The starting design was a 91-residue helical minibinder that lay with its third and fourth helices against the pentacotripeptide-repeat region of a PRORP domain-containing protein from seed plants. All structures and binding outcomes described here were computed predictions, and none was measured experimentally.

Target sequence: MEFYTTLVQGAMIGYTPDGMEIAQDTLQKMTARGWFLNPRIGSELLTAASGETFGGFTTANYIWDTLQSRGIVPMSSAVEAYYKGLKERDIPENDPRLSQVTRVVNNLQRRFASGRPM

Starting binder sequence: SKLKKLKKKLSKKTGKKILKKIDKRQKKLNFSKEDEEAFEEYKKEIEKAINAGVPKEVIKKLLEYFPETFPNTKEVEELKKEVFEEIEKDA

Computed backbone of the complex, before any changes:
Amino acid sequence: MEFYTTLVQGAMIGYTPDGMEIAQDTLQKMTARGWFLNPRIGSELLTAASGETFGGFTTANYIWDTLQSRGIVPMSSAVEAYYKGLKERDIPENDPRLSQVTRVVNNLQRRFASGRPM
Amino acid sequence: SKLKKLKKKLSKKTGKKILKKIDKRQKKLNFSKEDEEAFEEYKKEIEKAINAGVPKEVIKKLLEYFPETFPNTKEVEELKKEVFEEIEKDA
Repeated sequence: MEFYTTLVQGAMIGYTPDGMEIAQDTLQKMTARGWFLNPRIGSELLTAASGETFGGFTTANYIWDTLQSRGIVPMSSAVEAYYKGLKERDIPENDPRLSQVTRVVNNLQRRFASGRPM
Repeated sequence: SKLKKLKKKLSKKTGKKILKKIDKRQKKLNFSKEDEEAFEEYKKEIEKAINAGVPKEVIKKLLEYFPETFPNTKEVEELKKEVFEEIEKDA
């Protein structure tokens, strides 16, 4: 488990095409083996992948989809990083993914406004 | 400078030397069939990471998991020590 999460994180450093491909392939192997991203590790990986500026954003999208399919709620900082990365893409404002993520961001901002401690 | 260190990859020479040491020690290890297959898998993942230019600090961290994953033998600990020394020598 930790070997592969370390590999995913390290492969993404520099956002090279080869590195992002290794990260994607490794994540797919983890999923195929039933290895489970907890909210902390999932948030760290999502934040890191969301820094990609020139690629297809496929690794970030894969991590998001994996977390959603398993009912795992990422930390607010990771959701905001992902949202920012999505908005930097050429995505229509009515896109279902962007709409979903926007709702999650708005819900998290509402919780901060209520003064709930972290 | 710290950011440059985090991104610094192994030289091609050091990468080849590390992979040779791993392969040589693998031949001396008397693993079960299952452990041998797992070791071969981890070796291939490390080789792929080295060839793709994954930062050397990440390679060091990946190698720390060998003793946690395999029977904690003197051969596995010596392999880790030898490889870490090669990484530290790398300019």

Binder Tyr42, Glu45, Ile46, Leu62 and Tyr65 surrounded target Phe3, while binder Lys61 and Val58 followed the same target helix past Thr6 and Gly10. In a connecting loop, binder Val54 met target Ala11, and binder Pro55 joined Lys7 against target Ile13. Along a polar flank, binder Glu41 and Glu45 formed salt bridges with target Arg33 and Lys29, respectively, and binder Lys48 lay near Lys29. This design served as the first lead.

Design 1 combined A49F and L62F and was strongly disfavored by the calculation. In binder helix 3, Ala49 had only grazed target Leu7 and Ile22, whereas Leu62 in helix 4 had rested against target Phe3, Thr6 and Leu7. The variant could not be placed reliably, perhaps because the added rings crowded the interface.

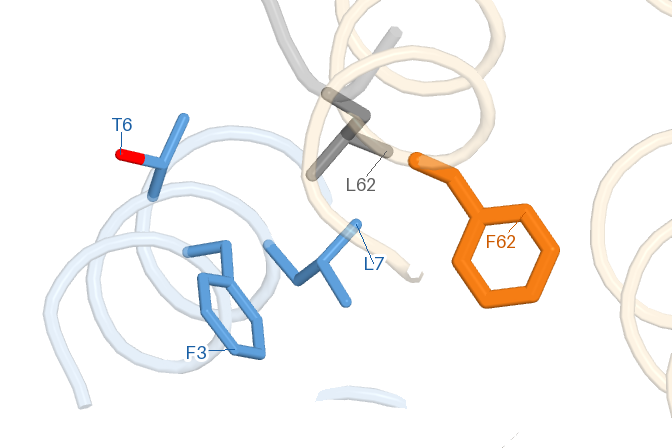
L62F beside target Phe3, Thr6 and Leu7, with the old side chain in gray, the new one in orange and target residues in blue. Here and below, any dashes link polar atoms that lie close in one sampled model; the description keeps to bonds found in a majority of the models.

Design 2, carrying L62M and Y65Q, underperformed the current lead in silico. Binder Tyr65 in helix 4 had covered target Glu2 and Phe3 and hydrogen-bonded to Thr6, next to the patch occupied by binder Leu62. Two flexible side chains may have fitted this surface less well, but the binding mode was uncertain and their effects could not be separated.

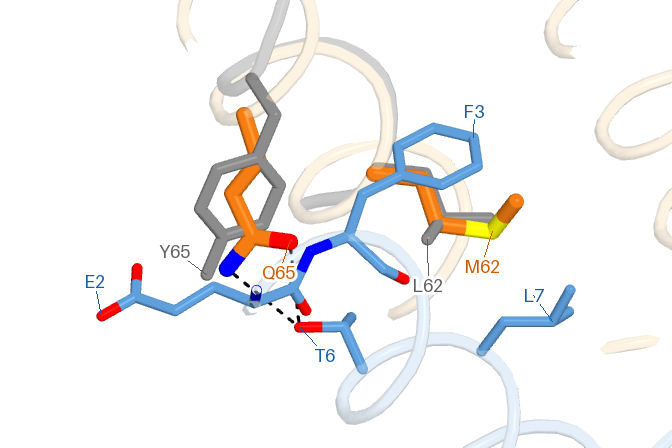
Y65Q and L62M with target Glu2, Phe3, Thr6 and Leu7.

Design 3 made the L62F swap alone and was predicted to bind much more weakly. No dependable placement emerged, so this swap was sufficient to upset the model without A49F. The space between target Phe3, Thr6 and Leu7 appeared to suit leucine better than a larger, rigid ring.

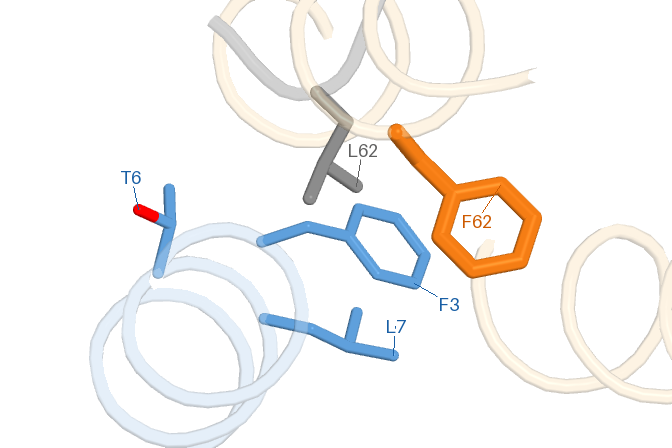
L62F against target Phe3, Thr6 and Leu7.

With V54W, in design 4, the modelled interaction became far weaker. Valine in the binder loop had touched the small target residue Ala11. The new arrangement was unresolved, though a bulky indole would plausibly be hard to accommodate so close to the target helix.

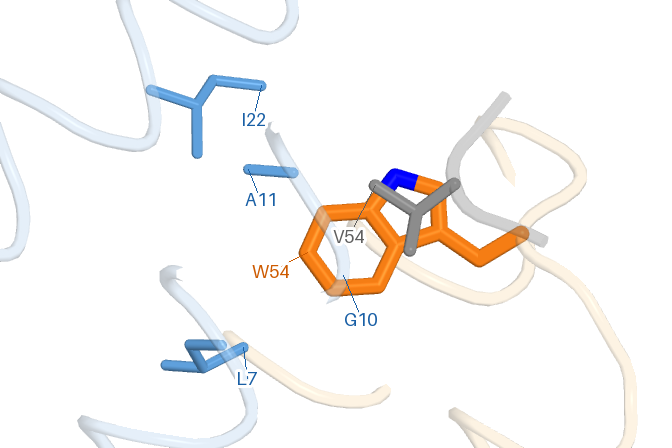
V54W near target Leu7, Gly10, Ala11 and Ile22.

Design 5 introduced L62I and was markedly inferior by the score. Leucine's contacts with target Phe3, Thr6 and Leu7 gave way to an uncertain complex. Isoleucine is equally large and similarly hydrophobic but branches nearer the backbone, which suggested that this position depended on side-chain shape.

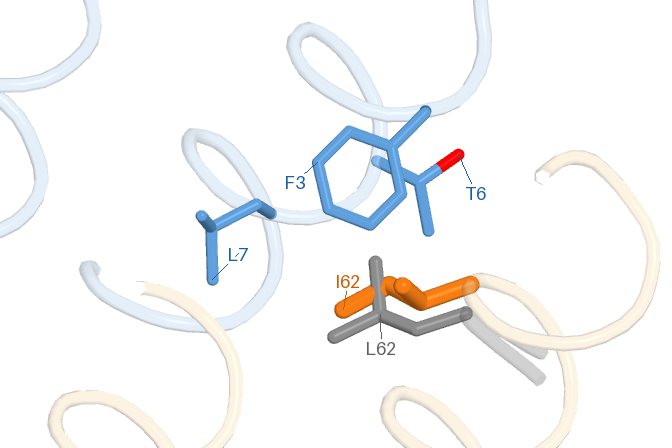
L62I with target Phe3, Thr6 and Leu7.

Design 6 paired V54T with Y65N and underperformed in silico by a wide margin. One swap put a hydroxyl into the nonpolar contact with target Ala11; the other removed the ring lying over target Glu2 and Phe3. The model did not settle on a binding mode, and neither swap could be singled out.

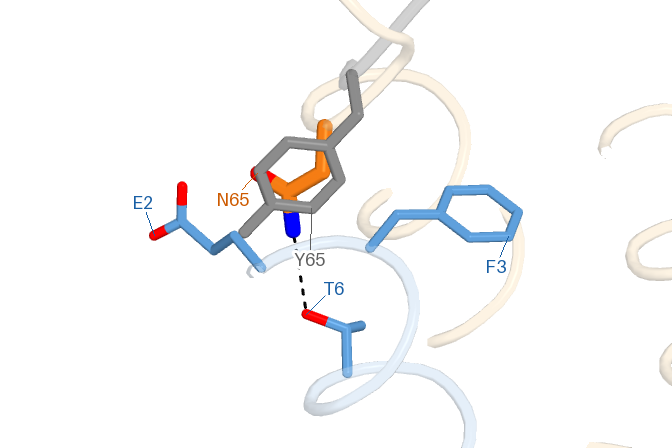
Y65N beside target Glu2, Phe3 and Thr6.

Design 7, with K48R and P55R, was predicted to bind more tightly and became the current lead. In binder helix 3, Lys48 had offered only an unfavorable proximity to target Lys29. Arg48 remained near that charge but also lay against target Ile22 and formed a salt bridge with Asp25. In the loop, Arg55 preserved proline's contact with target Ile13, while binder Val54 drew away from Ala11. Arginine's long reach toward an acidic partner was a plausible source of the gain, although the swaps were not tested separately.

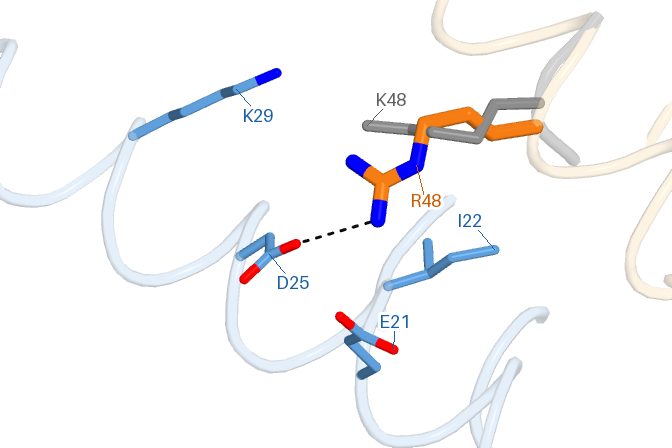
K48R among target Glu21, Ile22, Asp25 and Lys29.

Design 8 added E41I and Y42M, both in helix 3, and was level with the current lead by the score. Binder Glu41 had hydrogen-bonded to target Tyr4 and paired with Arg33; isoleucine merely brushed them. Met42 kept tyrosine's contact with target Phe3 but lost that with Tyr4, and binder Tyr65 gained a hydrogen bond to target Thr6. Gains and losses may have offset each other. Neither swap was adopted.

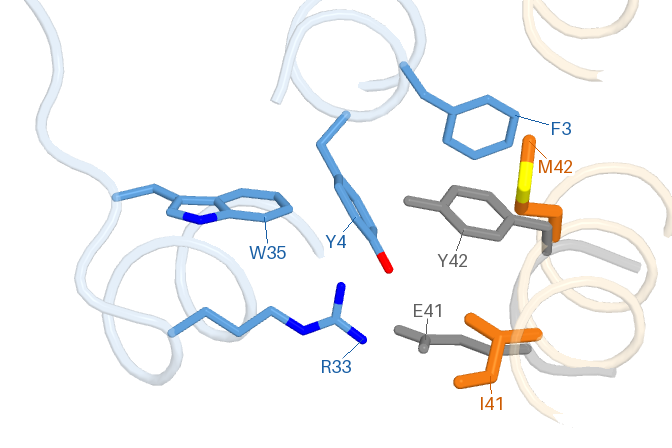
Y42M and E41I with target Phe3, Tyr4, Arg33 and Trp35.

The calculation heavily disfavored design 9, which contained I46M and E68Y. Ile46 in binder helix 3 had abutted target Phe3, and Glu68, in a binder loop, had sat near the like charge of target Glu2. The variant had no trustworthy placement. Any relief of repulsion may have been outweighed by altered packing at Phe3 or by the added ring.

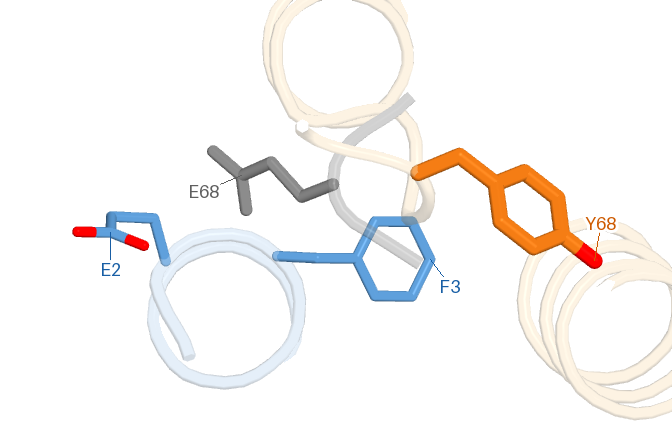
E68Y near target Glu2 and Phe3.

Design 10 brought together I46V and A49R, and its predicted binding was much weaker. Valine shortened a side chain that had touched target Phe3, while arginine put a long, charged group where alanine had faced target Leu7 and Ile22. Either lost packing or a charge forced among nonpolar residues could have been responsible, but the complex was too uncertain to tell.

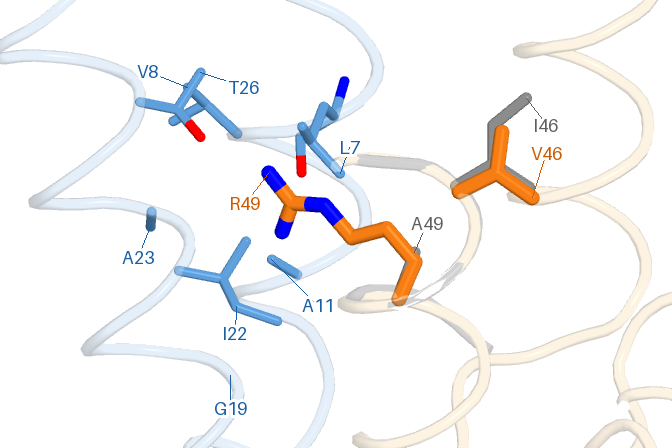
A49R and I46V, overlaid on the earlier design's pose, near target Leu7, Val8, Ala11, Ile22 and Thr26.

Design 11, bearing Y42M and Y65D, outperformed the current lead in silico and replaced it. Binder Met42 again touched target Phe3 without reaching Tyr4, which binder Glu41 now leaned against. Asp65 maintained contact with target Glu2 and Phe3 and hydrogen-bonded to Thr6, despite bringing a negative charge close to Glu2. Two like-charge approaches disappeared, those of binder Arg48 to target Lys29 and binder Glu68 to target Glu2. The gain may have reflected this broader settling and could not be assigned to either swap.

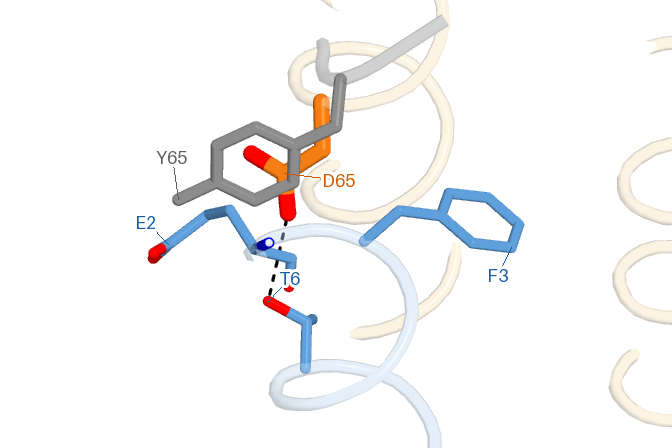
Y65D with target Glu2, Phe3 and Thr6.

E41Y and V58F, in design 12, weakened the modelled interaction severely. Binder Glu41 had engaged target Tyr4 and Arg33, and Val58 in helix 4 had sat over target Gly10. No reliable complex was obtained. Because glycine lets a partner approach the backbone closely, phenylalanine may have lacked room, though the loss of Glu41's charge could also have contributed.

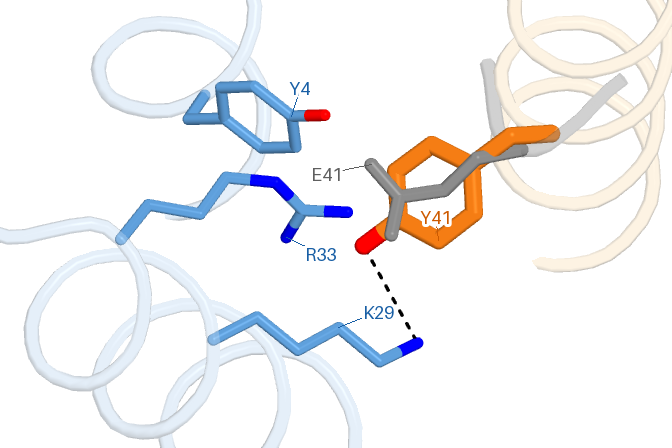
E41Y beside target Tyr4, Lys29 and Arg33.

Design 13 carried R48Q and A49G and proved far inferior by the score. Glutamine could not reproduce arginine's salt bridge to target Asp25, and glycine removed the methyl group facing target Leu7 and Ile22 while probably loosening binder helix 3. These explanations remained tentative, since the variant's position on the target was poorly defined.

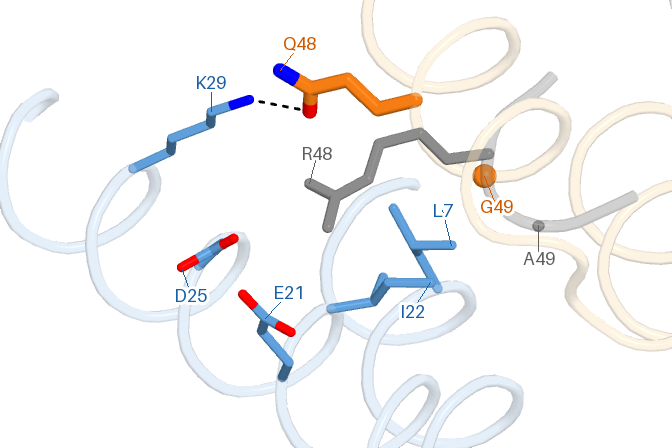
R48Q and A49G with target Leu7, Glu21, Ile22, Asp25 and Lys29.

In design 14, D65S left predicted binding essentially unchanged, and the swap was not kept. Serine still touched target Phe3 but gave up the hydrogen bond to Thr6 and the contact with Glu2. It also removed the repulsion from Glu2, which may have compensated. Position 65 thus did not appear to require a negative charge.

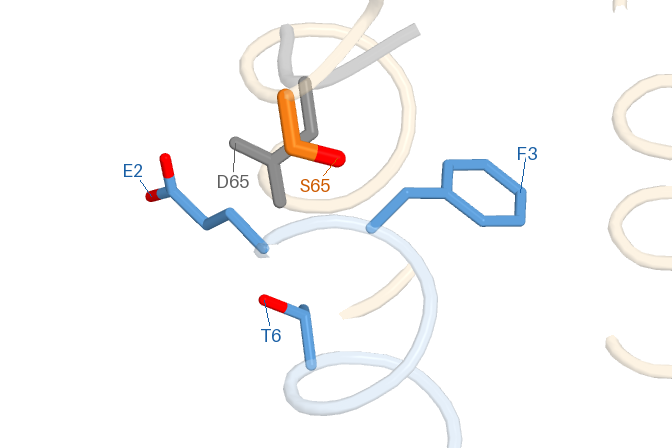
D65S near target Glu2, Phe3 and Thr6.

Design 15 combined E41K with R55A and underperformed badly in silico. Lysine reversed the charge that had paired with target Arg33, and alanine removed most of the side chain resting on target Ile13. Repulsion from target Arg33 and nearby Lys29 was a reasonable suspect, but no credible pose was available to confirm it.

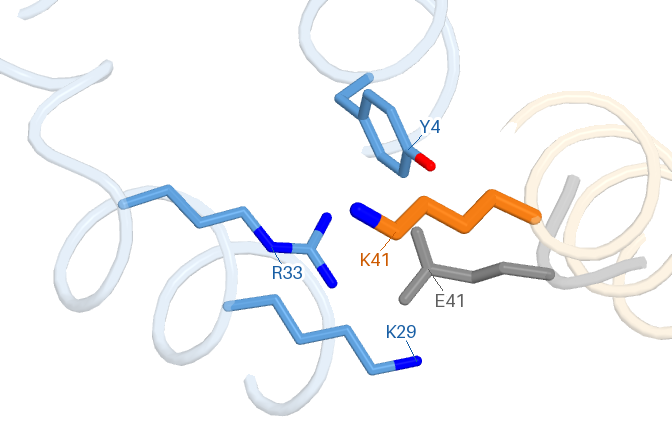
E41K, overlaid on the earlier design's pose, with target Tyr4, Lys29 and Arg33.

Design 16, with R55A and K61L, was disfavored by the calculation. Binder Ala55 had no persistent contact with the target, although binder Leu6 moved against the vacated Ile13. In helix 4, Leu61 touched target Thr6 as lysine had. The loss at position 55 was the more visible change, but a cost from K61L could not be excluded.

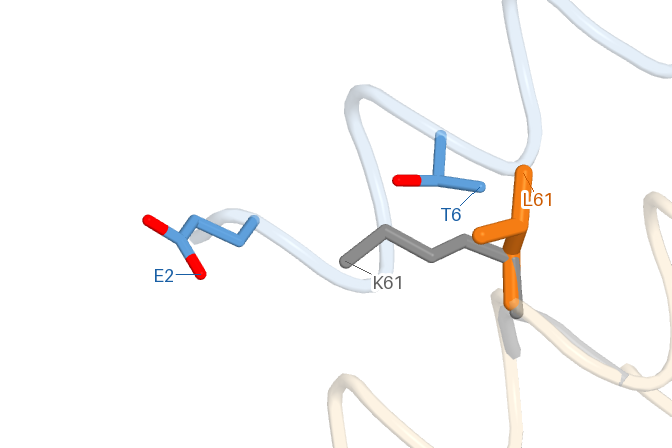
K61L beside target Glu2 and Thr6.

The single swap E45D, in design 17, strengthened the modelled interaction and was carried into the current lead. Aspartate in binder helix 3 retained glutamate's contacts with target Phe3 and Leu7 and its salt bridge to Lys29, and added a hydrogen bond to Tyr4. Binder Glu41 gave up its packing against target Tyr4 and gained a salt bridge to Lys29. The shorter side chain apparently positioned the same charge better within this polar network.

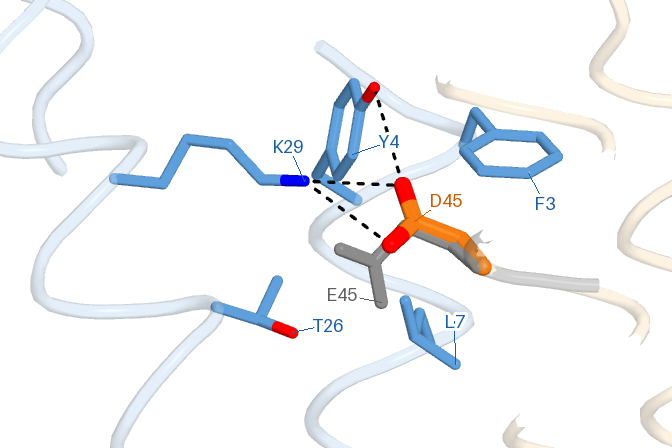
E45D among target Phe3, Tyr4, Leu7, Thr26 and Lys29.

Design 18 introduced the loop swaps V54L and T69S and performed about as well as the current lead in silico. Leu54 made firm contact with target Ala11, where valine had only skimmed Gly10 and Ala11, and binder Asp45 settled against target Tyr4. Neither threonine nor serine at binder position 69 engaged the target consistently. The extra contacts brought no evident benefit, and the swaps were dropped.

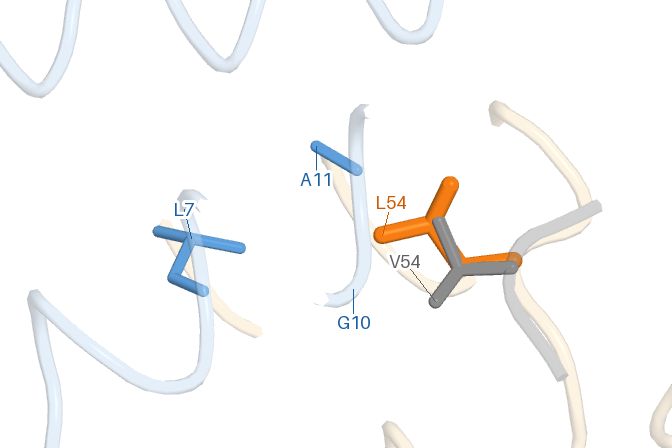
V54L near target Leu7, Gly10 and Ala11.

The best design overall was design 17, which had accumulated Y42M, E45D, K48R, P55R and Y65D. It was predicted to bind far more tightly than the starting design, and its interface was modelled with confidence.

Final binder sequence: SKLKKLKKKLSKKTGKKILKKIDKRQKKLNFSKEDEEAFEEMKKDIERAINAGVRKEVIKKLLEDFPETFPNTKEVEELKKEVFEEIEKDA

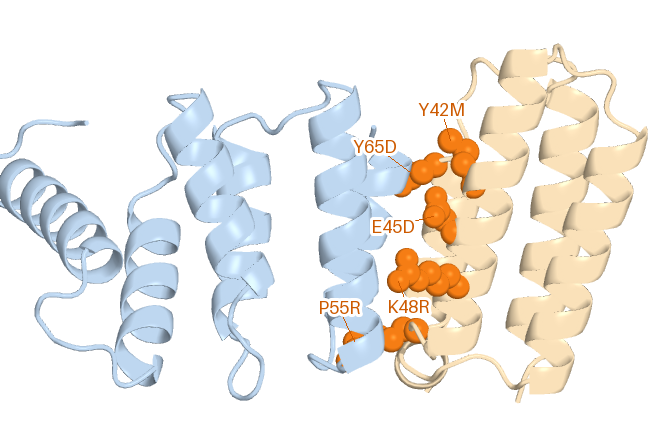
The final complex, with the target in pale blue, the binder in pale orange and side chains that differ from the start as orange spheres.

Taken together, the predictions favored a close-fitting, largely nonpolar enclosure for target Phe3, built from binder Met42, Ile46, Leu62 and Phe66. Leucine was preferred at position 62, where phenylalanine and isoleucine were each very costly. Both designs that altered Ile46 also fared poorly, though each carried a second swap. At the rim, binder position 65 accepted aspartate or serine in the Met42 background, whereas the designs with glutamine or asparagine there, each with another swap, were disfavored.

On the polar flank, the calculations favored complementary charges of suitable reach. Binder Asp45 and Glu41 engaged target Tyr4 and Lys29, with Glu41 also reaching Arg33, although one design tolerated isoleucine at position 41. Binder Arg48 paired with target Glu21 and Asp25 while lying across Ile22. Binder position 55 appeared to need enough side chain to touch target Ile13.

Near target Gly10, Ala11 and Ile22, the predictions favored modest nonpolar side chains: alanine at binder position 49, valine or leucine at 54, and valine at 58. They argued against tryptophan at 54 and, less directly because the swaps came in pairs, against aromatic rings at 49 or 58, arginine or glycine at 49, and tyrosine or lysine at 41.